An aspartate on a strand of the GSKIP domain-containing protein from Mucoromycotina marks the site studied here, placing a negative charge among threonines and beside loops rich in nonpolar side chains. A nanobody directed at this surface was varied stepwise, each variant being made from the current lead. All structures and statements about binding came from computation, and none from experiment.

The target sequence was: MRFGSLSAELDAITREFDYGIVPGSATVFVKDEVNCIGRLDLTLLEGVMIVLEVTDQGYKVTSCSPLCNVDPALSTAQTVQAHLEAPFESMENLLMTISPMFRARFQQALYDKLQSVQAQQQLDTPLFDTTASNDHNPFDELNHWMN

The starting nanobody sequence was: QVQLQESGGGLVQAGGSLRLSCAASGNISSIFIVGWYRQAPGKERELVASIYSFGITVYADSVKGRFTISRDNAKNTVYLQMNSLKPEDTAVYYCAAILSGSRVRNPYGAEGYNYWGQGTQVTVSS

Predicted structure:
Amino acid sequence: MRFGSLSAELDAITREFDYGIVPGSATVFVKDEVNCIGRLDLTLLEGVMIVLEVTDQGYKVTSCSPLCNVDPALSTAQTVQAHLEAPFESMENLLMTISPMFRARFQQALYDKLQSVQAQQQLDTPLFDTTASNDHNPFDELNHWMN
Amino acid sequence: QVQLQESGGGLVQAGGSLRLSCAASGNISSIFIVGWYRQAPGKERELVASIYSFGITVYADSVKGRFTISRDNAKNTVYLQMNSLKPEDTAVYYCAAILSGSRVRNPYGAEGYNYWGQGTQVTVSS
């Protein structure tokens, strides 16, 4: 348990992953501190509603429901179905495994953090390669590749 | 507040093309999804295509391969390019938006969209 209590862990999940799921969709509906069992539902960006169970053994999906009969909802629902009841050691691993759109959002967030660090380091150290002209900024090139 | 204004509808023969535009104004930095919906007489409003703020697009099966949704951030405009039009595509087309921070459970359902344009008629004659 990352935060020393189930309640703190569940609260953190509803805030930390909002950037990579349908915003505001994470809802806790079970907090059993005595048995260390938490349950919440959320909607993946692909339009798949899932129920998650959080225990001291880890994280797992206990059910899934595609909200529409189109891709990407159908293909992601099939992926979730294949991983029902499979334990994960982190919410990041779980979401990265089942949600291609979460992976894309995670990669973009990582790129944004790298750009911030590299821009800050530009005052102290040279760029890591042949920084091109203004029209060939390495940070712009990285963003282009991630699209 | 966000305002949406559709344009580009009209009458076209089967097999033809149209491009719809959805111009957004107001607090546009908070837009998370822009969707195109359509409603034919006597039918429910249905999703046609949507585009997320991070660029991923989704299409209804009935339009996949024929329609393309795109965004011009400089003009704050989302486009729907409609090719190979069929009489079955005849409908009023609506642009709609979901904002960041909205409590939305279903990104494909019209009930989750808080902001709607007035609609533009597309008529495809045989």

Residues are numbered sequentially along each chain, without an antibody scheme. Initially, the binder's CDR1 and CDR2 gathered Phe32, Tyr52 and Phe54 around target Leu45. In CDR3, Arg105 reached the target aspartate, Asp41, while Tyr108 lay against the target loops carrying Gly47 and Cys68.

The binder mutation Arg105Asp sent computed binding sharply down. The arginine had formed a salt bridge with target Asp41 and hydrogen bonds to Thr27 and, through its backbone, Thr43. The variant could not be placed reliably, probably because a short, acidic side chain would face a like charge.

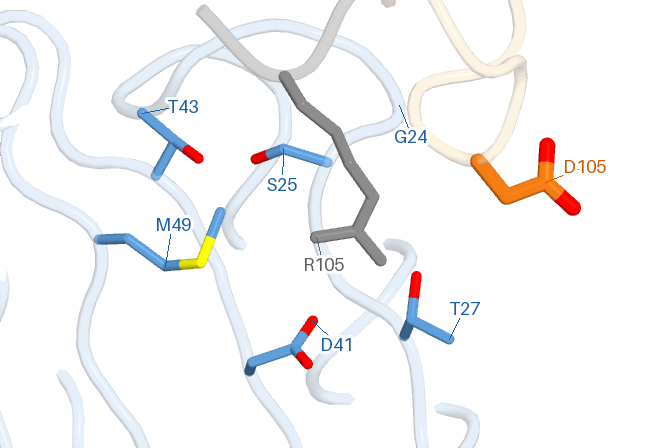
Arg105Asp overlaid on the earlier pose, with the old side chain gray, the new one orange, and target residues including Thr27, Asp41 and Thr43 blue. Each close-up shows one of several predicted models, with close polar atoms joined by dashes; the text goes by what most predictions agree on, which may be fewer bonds.

Ser102Tyr with Tyr108Thr was predicted to weaken binding greatly. Binder Ser102 had only grazed target Pro23 and Gly24, whereas Tyr108 had covered Glu46, Gly47, Cys68 and Ala73 and hydrogen-bonded to the Glu46 backbone. No convincing complex emerged. Loss of that ring is a plausible cause, although added bulk at 102 may have contributed.

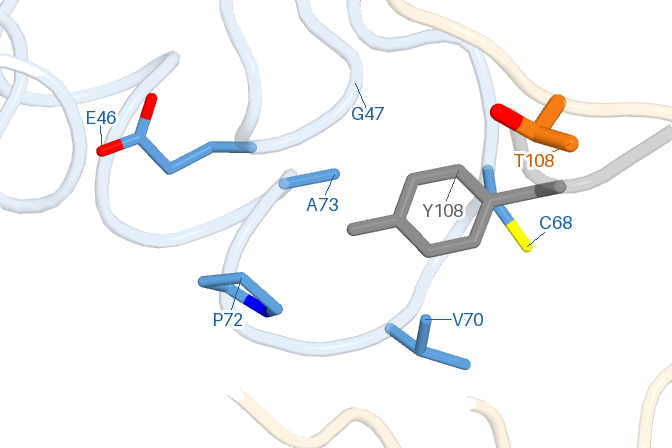
Tyr108Thr superimposed on the earlier pose, beside target Glu46, Gly47 and Cys68.

With binder Arg105Lys, the modelled interface improved, and this variant became the current lead. Lysine preserved the interactions with target Asp41, Thr27 and Thr43, added a hydrogen bond to the Ser25 backbone, and rested against Ser25 and Met49. Its compact charged tip may fit here better than a broad guanidinium group. Elsewhere, binder Asp61 came near the like charge of target Asp71.

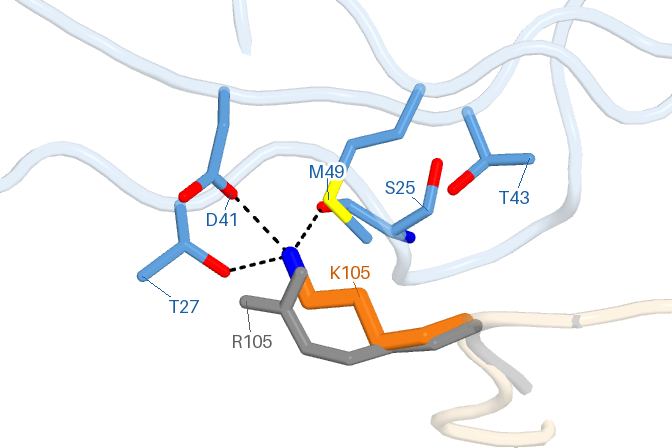
Arg105Lys among target Ser25, Thr27, Asp41, Thr43 and Met49.

Pairing Ile56Val with Pro107Ser made the nanobody far less likely to bind, by the model, and left its placement uncertain. Binder Ile56 had touched Met101 on a target helix, and Pro107 had met target Val22 and Gly47. Both mutations removed nonpolar surface, and serine may also have loosened CDR3, but their effects were not separated.

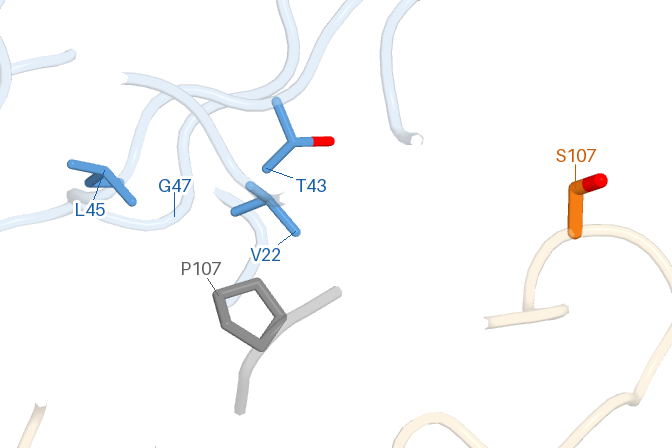
Pro107Ser overlaid on the earlier pose, near target Val22 and Gly47.

Under Ser100Arg, the modelled interface deteriorated markedly. Neither residue at this CDR3 position held a steady target contact, yet the nanobody shifted. Binder Arg103 gained a hydrogen bond to target Thr27, and Tyr108 one to the Leu45 backbone, while Phe32 left target Leu45 and Pro107 left Gly47. The effect therefore seemed indirect.

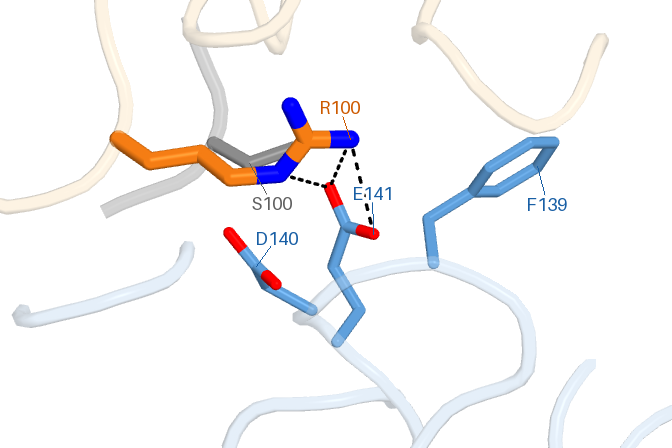
Ser100Arg shown with target Phe139, Asp140 and Glu141.

The combination of Phe54Val, Arg103Asn and Lys105Thr was expected to hurt binding severely, and gave no dependable pose. Binder Phe54 had lain against Leu45 and the target's own Arg105, while binder Arg103 was peripheral. Threonine could not replace the lysine's salt bridge to target Asp41, though the lost aromatic ring might have mattered as well.

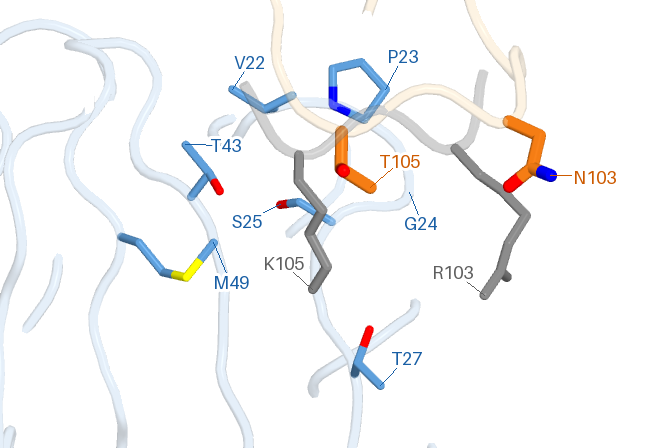
Lys105Thr and Arg103Asn on the earlier pose, with target Pro23, Ser25, Thr27 and Met49.

When Ser100Arg was joined by Tyr108Phe, computed binding went up, and both were carried forward. Phenylalanine gave up the hydrogen bond to target Glu46 but stayed against Glu46, Gly47, Cys68 and Val70. Arg100 still had no steady partner, and the pose again shifted, parting binder Phe32 from Leu45 and Pro107 from Gly47. Since Ser100Arg alone had fared badly, the gain was attributable to Phe108, whose ring apparently sat better without a hydroxyl in this background.

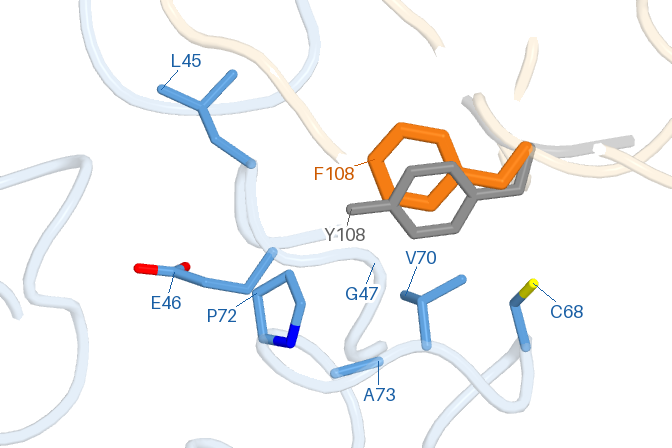
Tyr108Phe beside target Glu46, Gly47, Cys68 and Val70.

Phe32Met, Tyr59Leu and Ser102Phe together were predicted to weaken binding substantially. Binder Phe32 had rested on target Pro23, while Tyr59 and Ser102 had only brushed Val70 and Pro23, respectively. No reliable arrangement was found, and these modest contacts did not reveal which mutation was responsible.

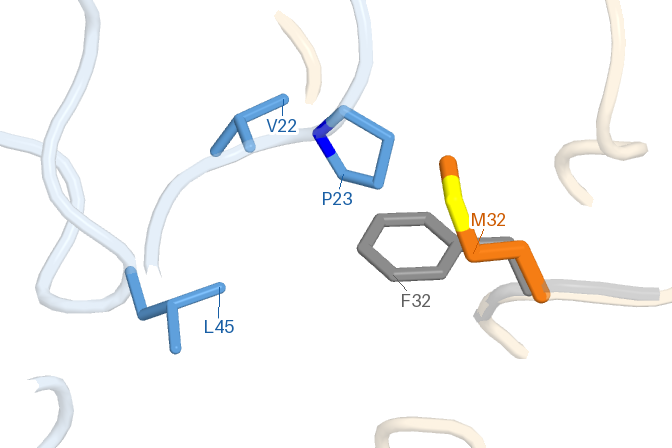
Phe32Met superimposed on the earlier pose, near target Val22, Pro23 and Leu45.

In CDR2, Tyr52Asp with Ile56Thr drove computed binding far down, leaving no credible pose. Tyr52 had both leaned on target Leu45 and hydrogen-bonded to its backbone, and Ile56 had contacted target Met101. Smaller, more polar side chains presumably made poor partners for this hydrophobic patch.

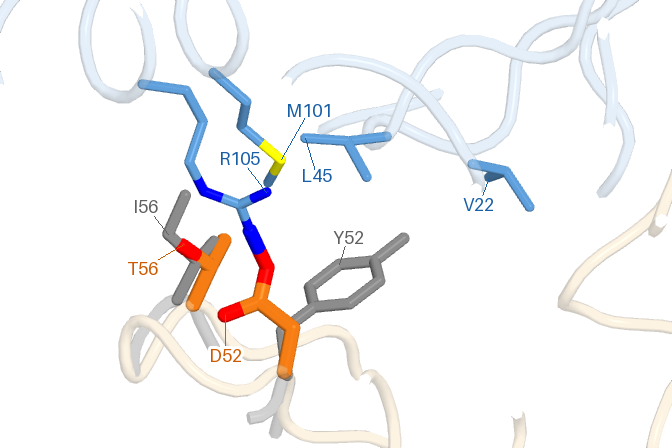
Tyr52Asp and Ile56Thr with target Val22, Leu45, Met101 and Arg105.

A variant carrying Tyr52Met, Tyr59Pro and Lys105Arg was much less likely to bind, by the model, and had no well-defined position on the target. Arginine had been accommodated in the starting design, which suggests that the other mutations contributed. Methionine could not reproduce the tyrosine's hydrogen bond to target Leu45, and proline may have distorted the CDR2 backbone.

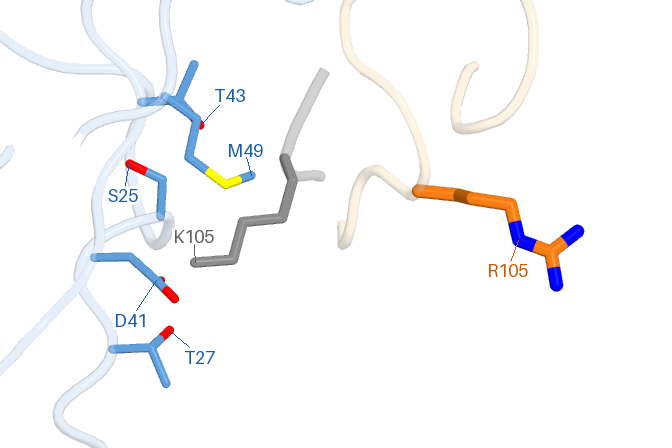
Lys105Arg overlaid on the earlier pose, among target Ser25, Thr27 and Asp41.

Phe54Trp on its own was expected to hurt binding. The larger ring met the same target residues as phenylalanine, Leu45 and Arg105. It thus added bulk without finding a new partner, although the contacts offered no clear reason for the decline.

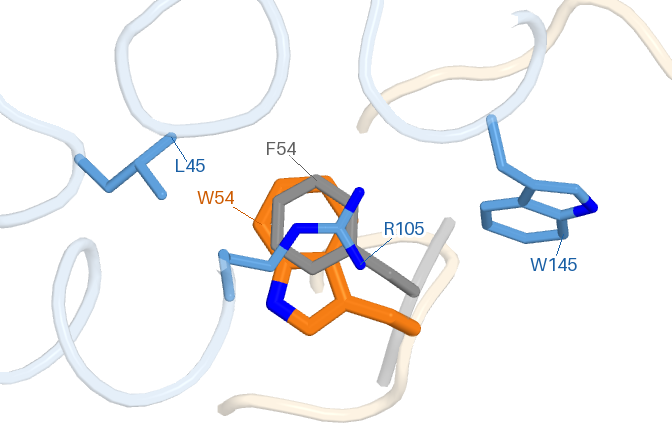
Phe54Trp shown with target Leu45, Arg105 and Trp145.

After the single mutation Tyr52Thr, the modelled interface deteriorated drastically and no trustworthy pose remained. This isolated the importance of binder Tyr52. Threonine retains a hydroxyl, but probably lacks both the reach to bond with the target Leu45 backbone and the surface to cover that residue.

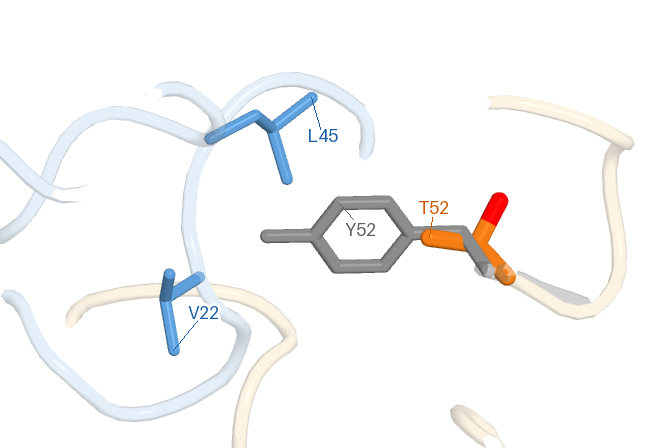
Tyr52Thr placed on the earlier pose, beside target Val22 and Leu45.

With Phe54Pro, Tyr59Phe and Asn106Leu, computed binding fell steeply and the docking became uncertain. Proline removed the ring that had met target Leu45 and Arg105, and leucine lacked the amide of Asn106, which had hydrogen-bonded to the target Leu67 backbone. Either loss could have outweighed the conservative change at the marginal Tyr59.

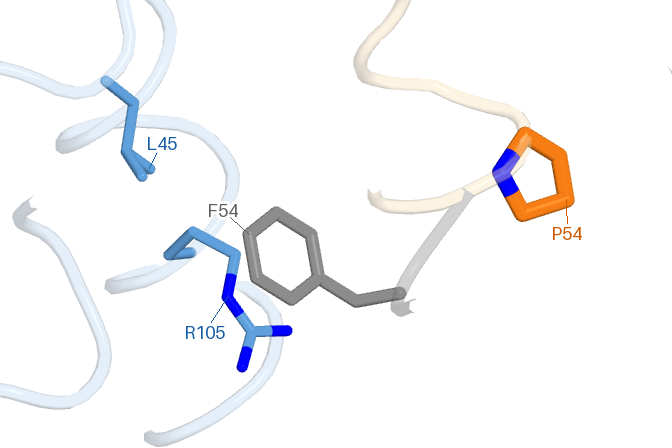
Phe54Pro superimposed on the earlier pose, near target Leu45 and Arg105.

Ile33Leu, Phe54Trp and Gly112Ser in combination were predicted to strengthen binding, and this variant became the current lead. Trp54 now reached target Pro23 as well as Leu45 and Arg105. Binder positions 33 and 112 made no steady target contact before or after. Because tryptophan alone had been unfavorable, one or both of these companions may have adjusted the loops to accommodate it.

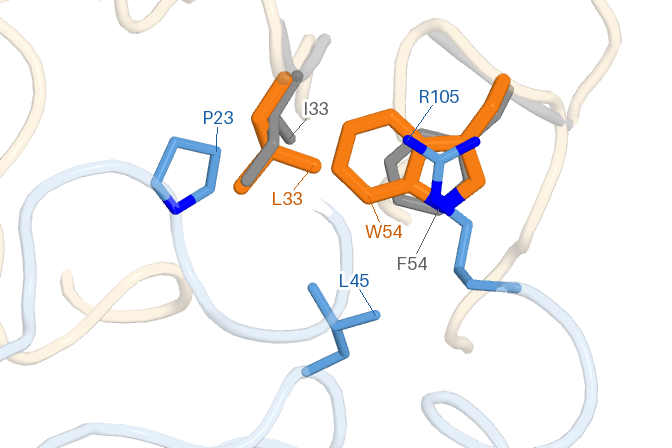
Phe54Trp and Ile33Leu with target Pro23, Leu45 and Arg105.

Trp54Phe together with Ile56Pro was expected to hurt binding considerably. Phenylalanine lost the contact with target Pro23, although proline still touched Met101. Binder Phe32 also parted from target Val22, and Asn106 lost its hydrogen bond to Leu67, suggesting a disturbance that spread beyond CDR2.

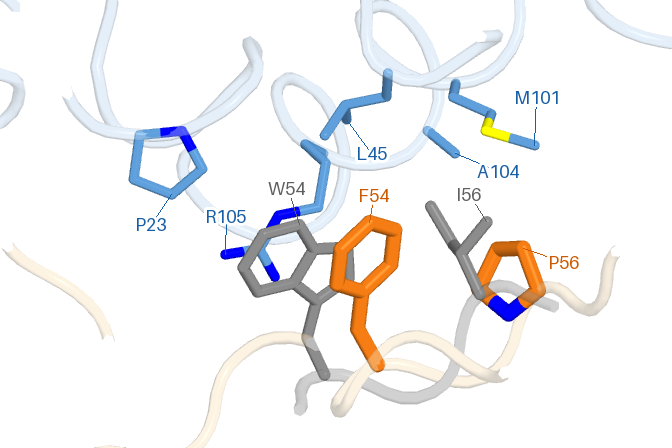
Trp54Phe and Ile56Pro beside target Pro23, Leu45, Met101 and Arg105.

Val104Met, in CDR3, made the nanobody far less likely to bind, by the model. Valine had scarcely reached target Val22 and Ser25, whereas methionine settled against Val22. The contacts did not explain this result, since the fuller contact belonged to the poorer design.

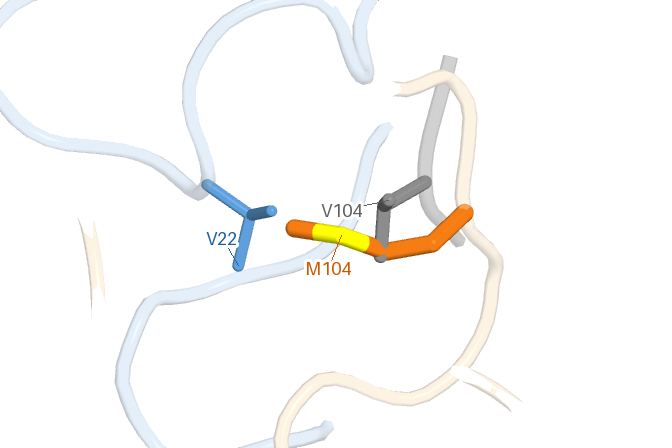
Val104Met next to target Val22.

With Trp54Tyr, computed binding went down. Tyrosine kept the contacts with target Leu45 and Arg105 but not Pro23, consistent with the larger indole spanning this patch better in the current lead.

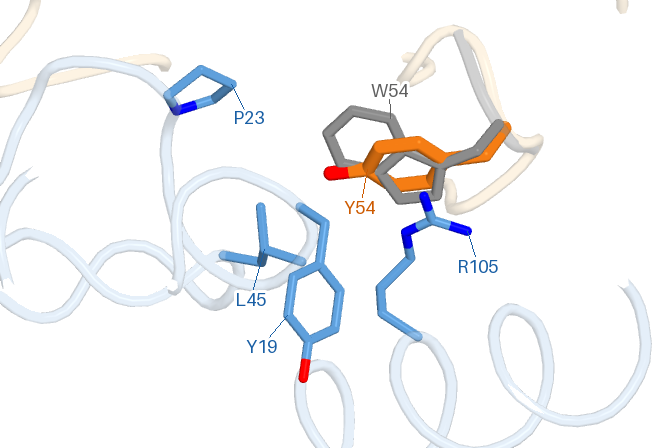
Trp54Tyr with target Tyr19, Pro23, Leu45 and Arg105.

Phe108Met was predicted to weaken binding greatly. The phenyl ring had lain across target Glu46, Gly47 and Cys68, and with methionine no reliable complex was obtained. Hydrophobicity alone appeared insufficient, perhaps because a flat, rigid ring suits the exposed backbone around a glycine.

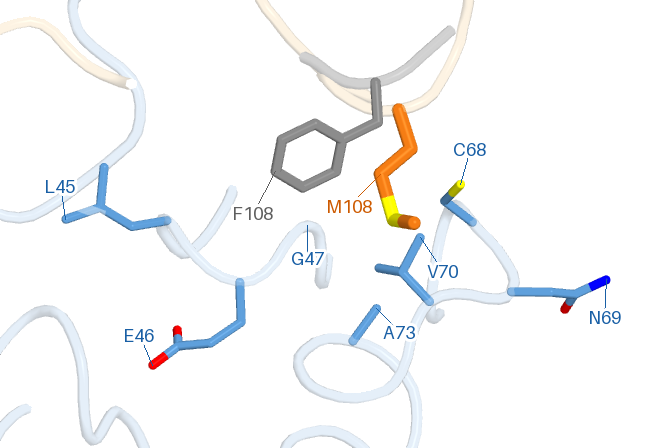
Phe108Met overlaid on the earlier pose, near target Glu46, Gly47 and Cys68.

The best design overall carried Ile33Leu, Phe54Trp, Ser100Arg, Arg105Lys, Tyr108Phe and Gly112Ser. Its interface was confidently modelled, and its predicted binding was far better than that of the starting nanobody.

Its sequence was: QVQLQESGGGLVQAGGSLRLSCAASGNISSIFLVGWYRQAPGKERELVASIYSWGITVYADSVKGRFTISRDNAKNTVYLQMNSLKPEDTAVYYCAAILRGSRVKNPFGAESYNYWGQGTQVTVSS

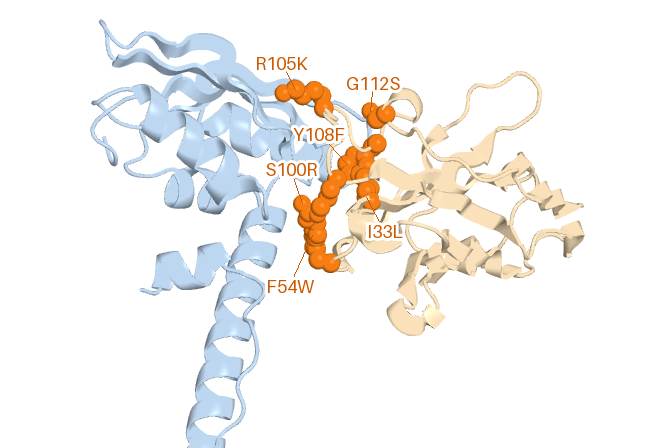
The whole final complex, with the target pale blue, the binder pale orange, and side chains that differ from the start as orange spheres.

For this target, the predictions favored a positive charge at binder position 105, preferably lysine, to pair with target Asp41 and bond to its polar neighbors. They also favored aromatic rings on the binder: Tyr52 against target Leu45, Phe108 over Glu46, Gly47 and Cys68, and Trp54 across Pro23, Leu45 and Arg105. Context mattered, since tryptophan helped only alongside Leu33 and Ser112, and Phe108 was examined only with Arg100. Binder Ile56, Asn106 and Pro107 supplied supporting contacts, though none was tested alone, and framework Lys64 formed a salt bridge with target Asp71. The predictions argued against an acid at binder position 105, nonaromatic residues at 52 or 108, methionine at 104 and Arg100 on its own, and, less certainly, against prolines in CDR2.